Substitutions in a nanobody against an SCP2 domain-containing protein

The target is an SCP2 domain-containing protein from Pseudomonadota, possibly a single domain of it: MSRPAKYVQGSPGWFDMIGALLCEAIAQEGPDPHLEWSFVERYSDGFELAPGLIQGIRLDIRSGEARYRVGVGREEAGDATVDVTSATARELNRLPQAEPGFDRMMAAALAAGSLRIEGDLTPIAAALSKTHDEIVARTV

The starting binder is a nanobody, numbered sequentially along its chain: QVQLVESGGGLVQAGGSLRLSCAASGSGSFIFRYGWYRQAPGKQRELVAAINFFGRKKYADSVKGRFTLSRDNAKNTVYLQMNSLKPEDTAVYYCNVRSPGTYWGQGTQVTVSS

Predicted structure:
Amino acid sequence: MSRPAKYVQGSPGWFDMIGALLCEAIAQEGPDPHLEWSFVERYSDGFELAPGLIQGIRLDIRSGEARYRVGVGREEAGDATVDVTSATARELNRLPQAEPGFDRMMAAALAAGSLRIEGDLTPIAAALSKTHDEIVARTV
Amino acid sequence: QVQLVESGGGLVQAGGSLRLSCAASGSGSFIFRYGWYRQAPGKQRELVAAINFFGRKKYADSVKGRFTLSRDNAKNTVYLQMNSLKPEDTAVYYCNVRSPGTYWGQGTQVTVSS
Repeated sequence: MSRPAKYVQGSPGWFDMIGALLCEAIAQEGPDPHLEWSFVERYSDGFELAPGLIQGIRLDIRSGEARYRVGVGREEAGDATVDVTSATARELNRLPQAEPGFDRMMAAALAAGSLRIEGDLTPIAAALSKTHDEIVARTV
Repeated sequence: QVQLVESGGGLVQAGGSLRLSCAASGSGSFIFRYGWYRQAPGKQRELVAAINFFGRKKYADSVKGRFTLSRDNAKNTVYLQMNSLKPEDTAVYYCNVRSPGTYWGQGTQVTVSS
């Protein structure tokens, strides 16, 4: 039985894997068909993946459907925005959700400002929960 | 920036039930973790139950099977259902939230008479 493919954290392929997993999870949830909502995660210290686009991902939910784009503008924001250092993102993605260290790392990052969250993440919260451990498993 | 409104405490006979609630409001809508702590006279404050944003729950051993934590993300509210209450559960119960920062409620008294 083959092992799942693994992706280097922060690479374009890694963000593509995340976007695919999140869109699959959102499709299974069946979001409100009237919801129009957007999510951006960007690395505050991110380097360019393409001209004008740094490490990050944008996800849009519209008419019950989710789509994503790899790479975001340095000041691009959605209705909810996660701004995180690459180091903090790496540490969080080494920890499965159930590990006691996951909650401690999240709390420390929020307190230190290396993780900042603006807006209401509720529309994506279930998808994030369902996909986190799979993302950890596929990350190097 | 986060304000907490606790309710549901009171006096109850042993074996009875109470339901605590904690509603969070303020400029920061993202709350990573809700918790209930309690402090009995002469004792240190202890964790009773917690739930993170993703729904993972943790309970103190002394309350497992009797207390149930639930959350309503749309209302930014967490509930603690306390069943089969014992005199040992008598304490001030504090709501705690983690977001950018740590915030505490004022506390609500729970008194369980024998």

Every structure and binding effect described here is a computational prediction, not a measurement.

The first mutant combines S29D in the binder's CDR1 with F53G in CDR2, and the predicted consequence is a loss in binding. It adds a negative charge and removes an aromatic ring. Neither it nor the starting design docks reliably, so contacts cannot explain the loss. The starting design remains the running best.

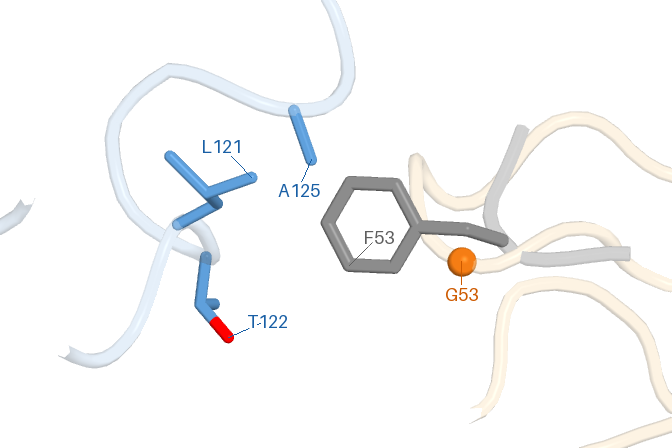
F53G near target L121, T122 and A125, with the old side chain gray, the new one orange and target residues blue. Throughout, dashed lines are the polar contacts of just the one model drawn; the discussion ignores those that don't recur across predictions.

After R56N in CDR2, the binder likely binds much as before. A neutral amide replaces a long, positive side chain, but the binder's placement stays uncertain and the substitution is not kept.

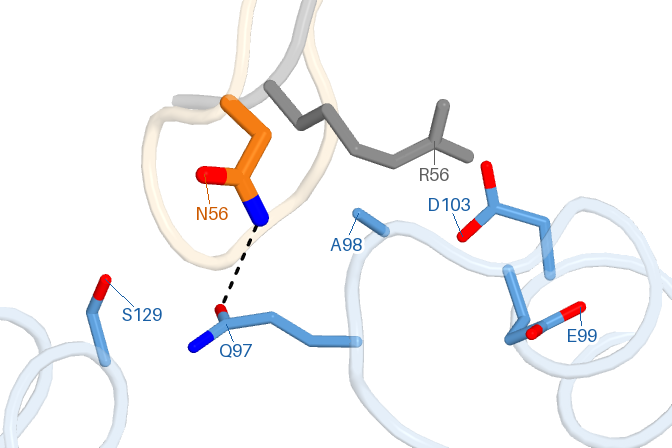
R56N with target Q97, A98, E99, D103 and S129.

The F30L+F53Y mutant is predicted to be a weaker binder than the running best. It trades a CDR1 ring for a smaller aliphatic group and adds a hydroxyl to a CDR2 ring. With no dependable model of the complex, the cause is unclear, and both are dropped.

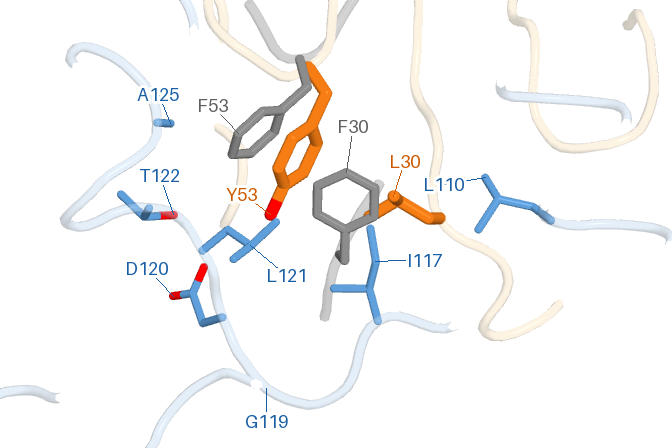
F30L and F53Y with target residues including L110, I117, L121 and A125.

Carrying R33I in CDR1, the modelled complex appears far more stable than the running best. The binder now takes up a defined position, with I33 against D103 on a target helix. Arginine might seem the natural partner for an aspartate, but a compact, branched side chain may fit better and let its neighbours settle onto the helix. This mutant becomes the running best.

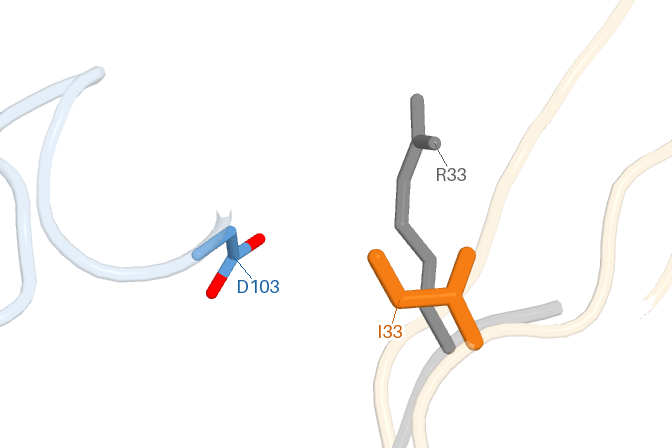
R33I beside target D103.

R98F in CDR3 has a roughly neutral influence on predicted binding. The arginine only grazes target A107, while the phenylalanine rests against A107 and L110. The added nonpolar contact brings no clear benefit, which suggests a peripheral position, and R98 stays.

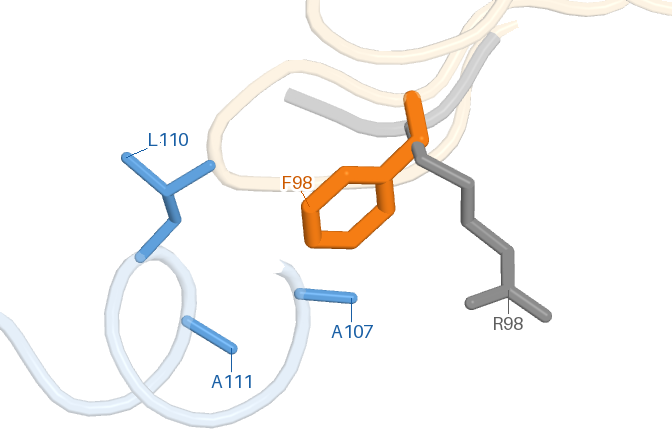
R98F with target A107, L110 and A111.

When F32Y+I33F is modelled in CDR1, the complex is destabilized. Y32 keeps the phenylalanine's contacts with target D103, M106 and L110 and adds a hydrogen bond to D103, while F33 loses the isoleucine's hold on that residue. A ring may be too bulky at 33, though the two effects cannot be separated. Neither substitution is kept.

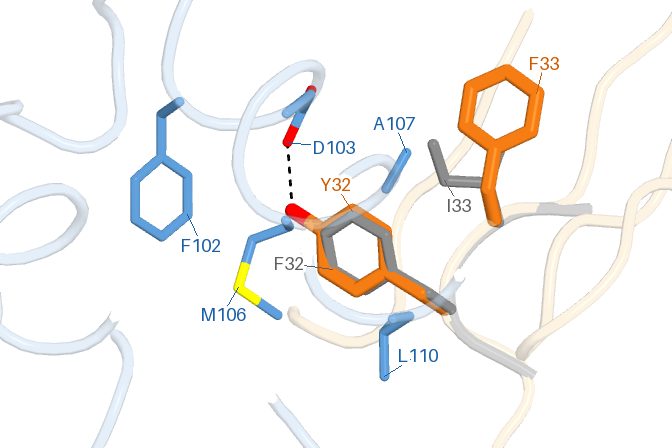
F32Y and I33F with target F102, D103, M106, A107 and L110.

For F32W+R98K, the predicted result is a gain in binding. W32 retains target D103, M106 and L110, extends to F102 and A107, and hydrogen bonds to the D103 backbone. K98 skims A107 as the arginine did, and binder F54 loses touch with target A125. A broad indole with an NH donor plausibly suits this largely nonpolar helix face, but it is not tested alone. The pair enters the running best.

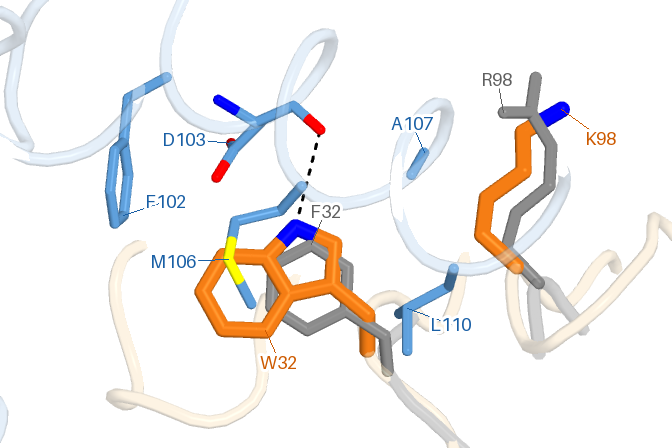
F32W and R98K with target F102, D103, M106, A107 and L110.

After R56N on this new background, the binder likely binds about as before. Contact with target A98 gives way to a hydrogen bond with Q97, in a target loop. Binder F54 gains target H132, while W32 loses its bond to the D103 backbone. These exchanges may cancel, and the running best is unchanged.

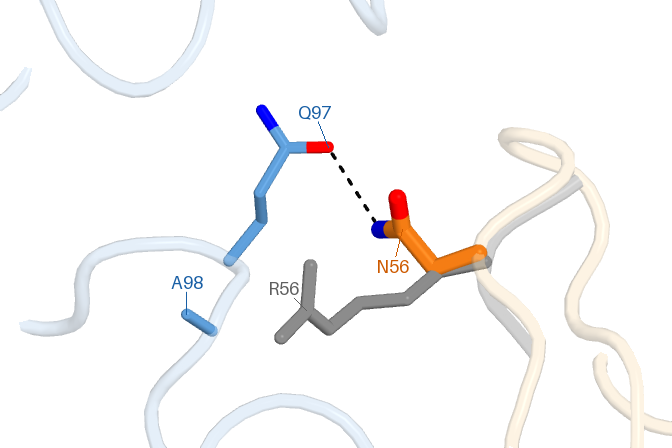
R56N beside target Q97 and A98.

The F30W mutant is expected to bind more weakly than the running best. F30 lies among target L110, I117 and L121, a hydrophobic cluster drawn from a helix, a strand and a loop. Tryptophan keeps these and adds M106, and binder F54 regains target A125. The extra contacts do not explain the loss; perhaps the larger ring fits the cluster less comfortably. F30 stays.

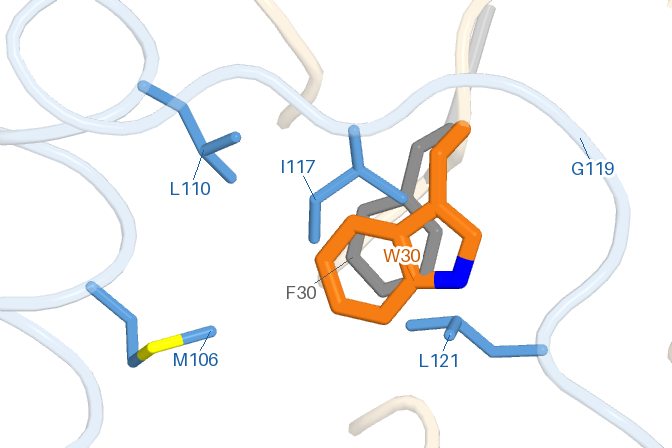
F30W with target M106, L110, I117, G119 and L121.

With F54L+R56L in CDR2, the predicted complex appears far less stable than the running best. L54 still meets target F102, L128 and S129, and its backbone hydrogen bonds to S129. L56 touches target Q97 as well as A98, while W32 loses its bond to the D103 backbone. The contacts hardly account for so large a drop. Leucine may fill the space at 54 less well than a ring, or be ill suited near the polar Q97. Both are discarded.

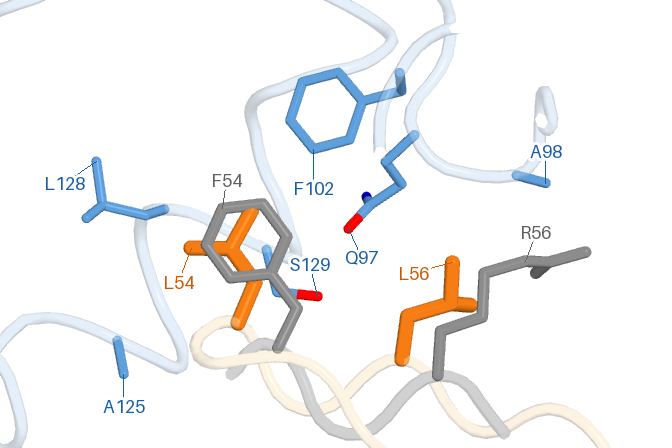
F54L and R56L with target Q97, A98, F102, A125, L128 and S129.

R56P disfavors binding in the prediction. Proline gives up the contact with target A98 and makes no lasting replacement. Since asparagine is tolerated here, the lost positive charge is an unlikely cause, and proline's constraint on the CDR2 backbone may matter more. It is not kept.

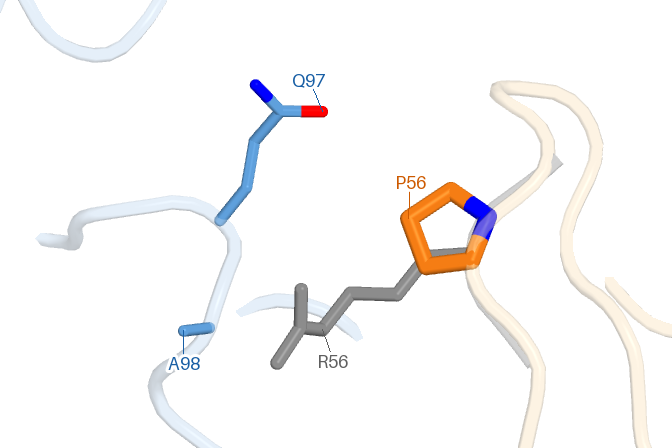
R56P near target Q97 and A98.

When F53L+F54V is modelled, the complex is strongly destabilized. In the running best, F53 covers target L121 and A125, and F54 lies against F102, L128 and S129. With both rings replaced by smaller aliphatic groups, the binder no longer docks reliably. Hydrophobic character alone seems insufficient across this pair, and both phenylalanines stay.

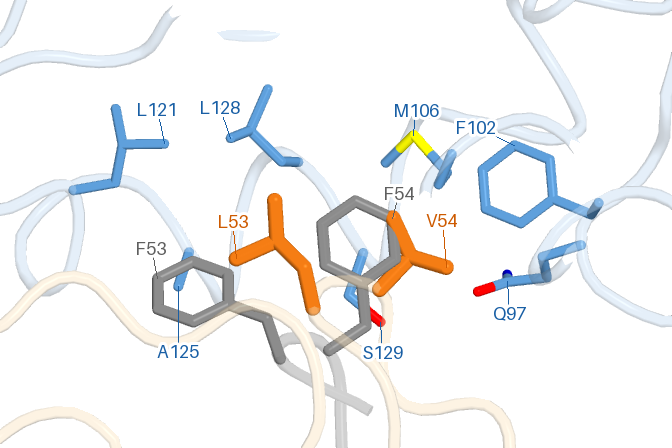
F53L and F54V with target residues including F102, L121, A125, L128 and S129.

The computed effect of S29E+R56N is a gain in binding. N56 again swaps target A98 for a hydrogen bond to Q97, with F54 reaching H132 and W32 losing its backbone bond to D103. Because R56N alone is neutral on the same background, the difference points to S29E, by itself or in combination. Neither serine nor glutamate at 29 holds a steady contact, so any effect is presumably indirect, perhaps through charge or loop shape. This mutant becomes the running best.

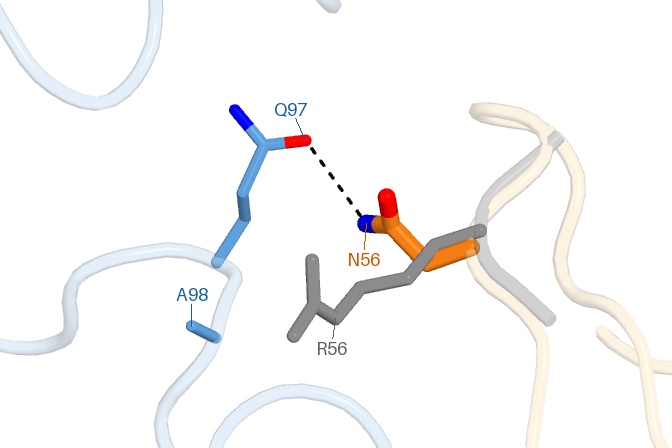
R56N with target Q97 and A98.

After G28N+K98V, in CDR1 and CDR3, the binder likely binds much as it did. Position 28 stays clear of the target, and V98 sits more fully against target A107 than the lysine does. Again, more nonpolar contact from binder position 98 comes with no evident benefit, and neither is carried forward.

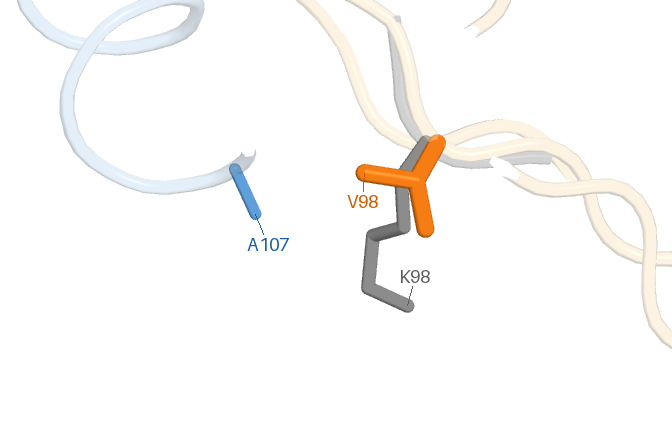
K98V beside target A107.

The F30W+P100F mutant is predicted to be a much weaker binder than the running best. W30 again adds target M106 to L110, I117 and L121. In CDR3, the proline's light touch on target L110 and A111 becomes a firmer phenylalanine contact with L110 alone. F30W is already unfavorable on the earlier background; crowding around L110 or a more flexible CDR3 could deepen the loss. Both are dropped.

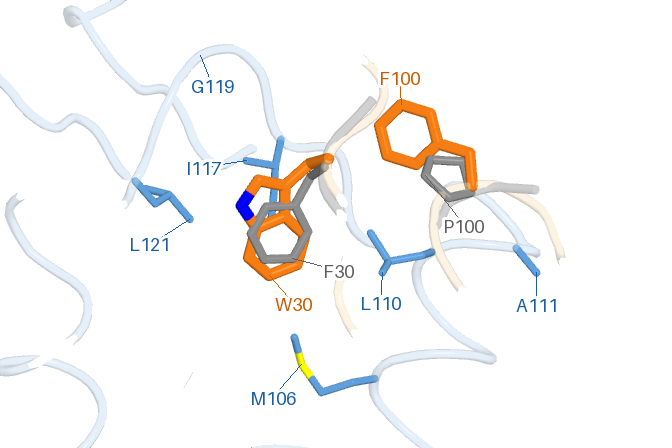
F30W and P100F with target residues including M106, L110, A111, I117 and L121.

Carrying T102V in the binder's CDR3, the modelled complex appears about as stable as the running best. A methyl replaces a hydroxyl at a position with no steady target contact either way, consistent with the lack of effect. The threonine stays.

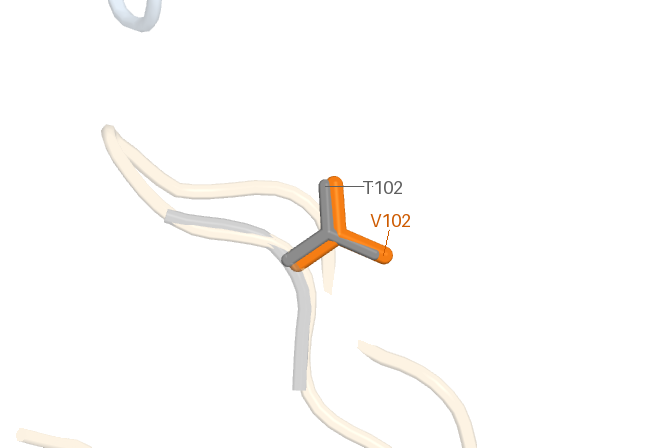
T102V, with no target residue close enough to be drawn.

K57A+G101N, in CDR2 and CDR3, leaves predicted binding essentially unchanged. Neither position engages the target before or after. Elsewhere, W32 shifts its hydrogen bond from the side chain of target D103 to its backbone and gains A107, while F54 loses H132. These look like interchangeable arrangements, and the pair is not kept.

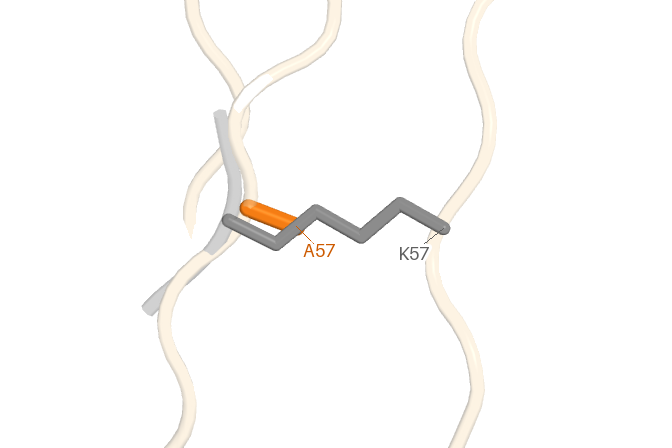
K57A, with no target residue near enough to be shown.

The best design overall carries S29E+F32W+R33I+R56N+R98K. It has a confidently modelled interface and is predicted to bind far better than the start. Its sequence is: QVQLVESGGGLVQAGGSLRLSCAASGSGEFIWIYGWYRQAPGKQRELVAAINFFGNKKYADSVKGRFTLSRDNAKNTVYLQMNSLKPEDTAVYYCNVKSPGTYWGQGTQVTVSS

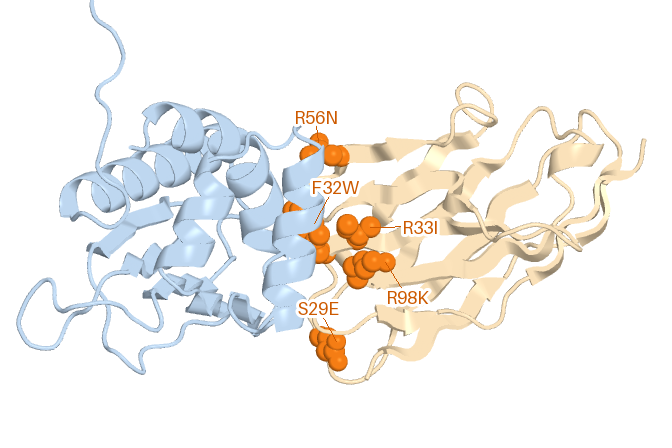
The final complex, with the target pale blue, the binder pale orange and side chains that differ from the start as orange spheres.

The predictions favor a binder that covers this target's nonpolar surface with aromatic side chains from CDR1 and CDR2. Binder F30 sits against target L110, I117 and L121, where phenylalanine is preferred to tryptophan. W32, adopted as part of a pair, spans target F102, M106 and L110 and hydrogen bonds to D103. F53 covers target L121 and A125, and F54 meets Q97, F102, L128, S129 and H132. Every mutant that alters either of these two rings fares worse, although each also carries a second substitution.

Beside target D103, the predictions favor compact isoleucine over arginine at binder position 33, the largest modelled gain from a single substitution. Neutral amides serve the polar spots: binder N52 hydrogen bonds to target D103 and N56 to Q97, though arginine at 56 does about as well. Framework N73 rests against target T122, and neither it nor N52 is varied. E29 is worth retaining with N56, despite having no steady contact.

The models argue against tryptophan at binder position 30 and proline at 56 and, less directly, against rings at 33 or 100 and smaller side chains at 53 and 54. The changes tried at binder positions 28, 57, 98, 101 and 102 offer little, and added contacts alone are a poor guide to predicted binding.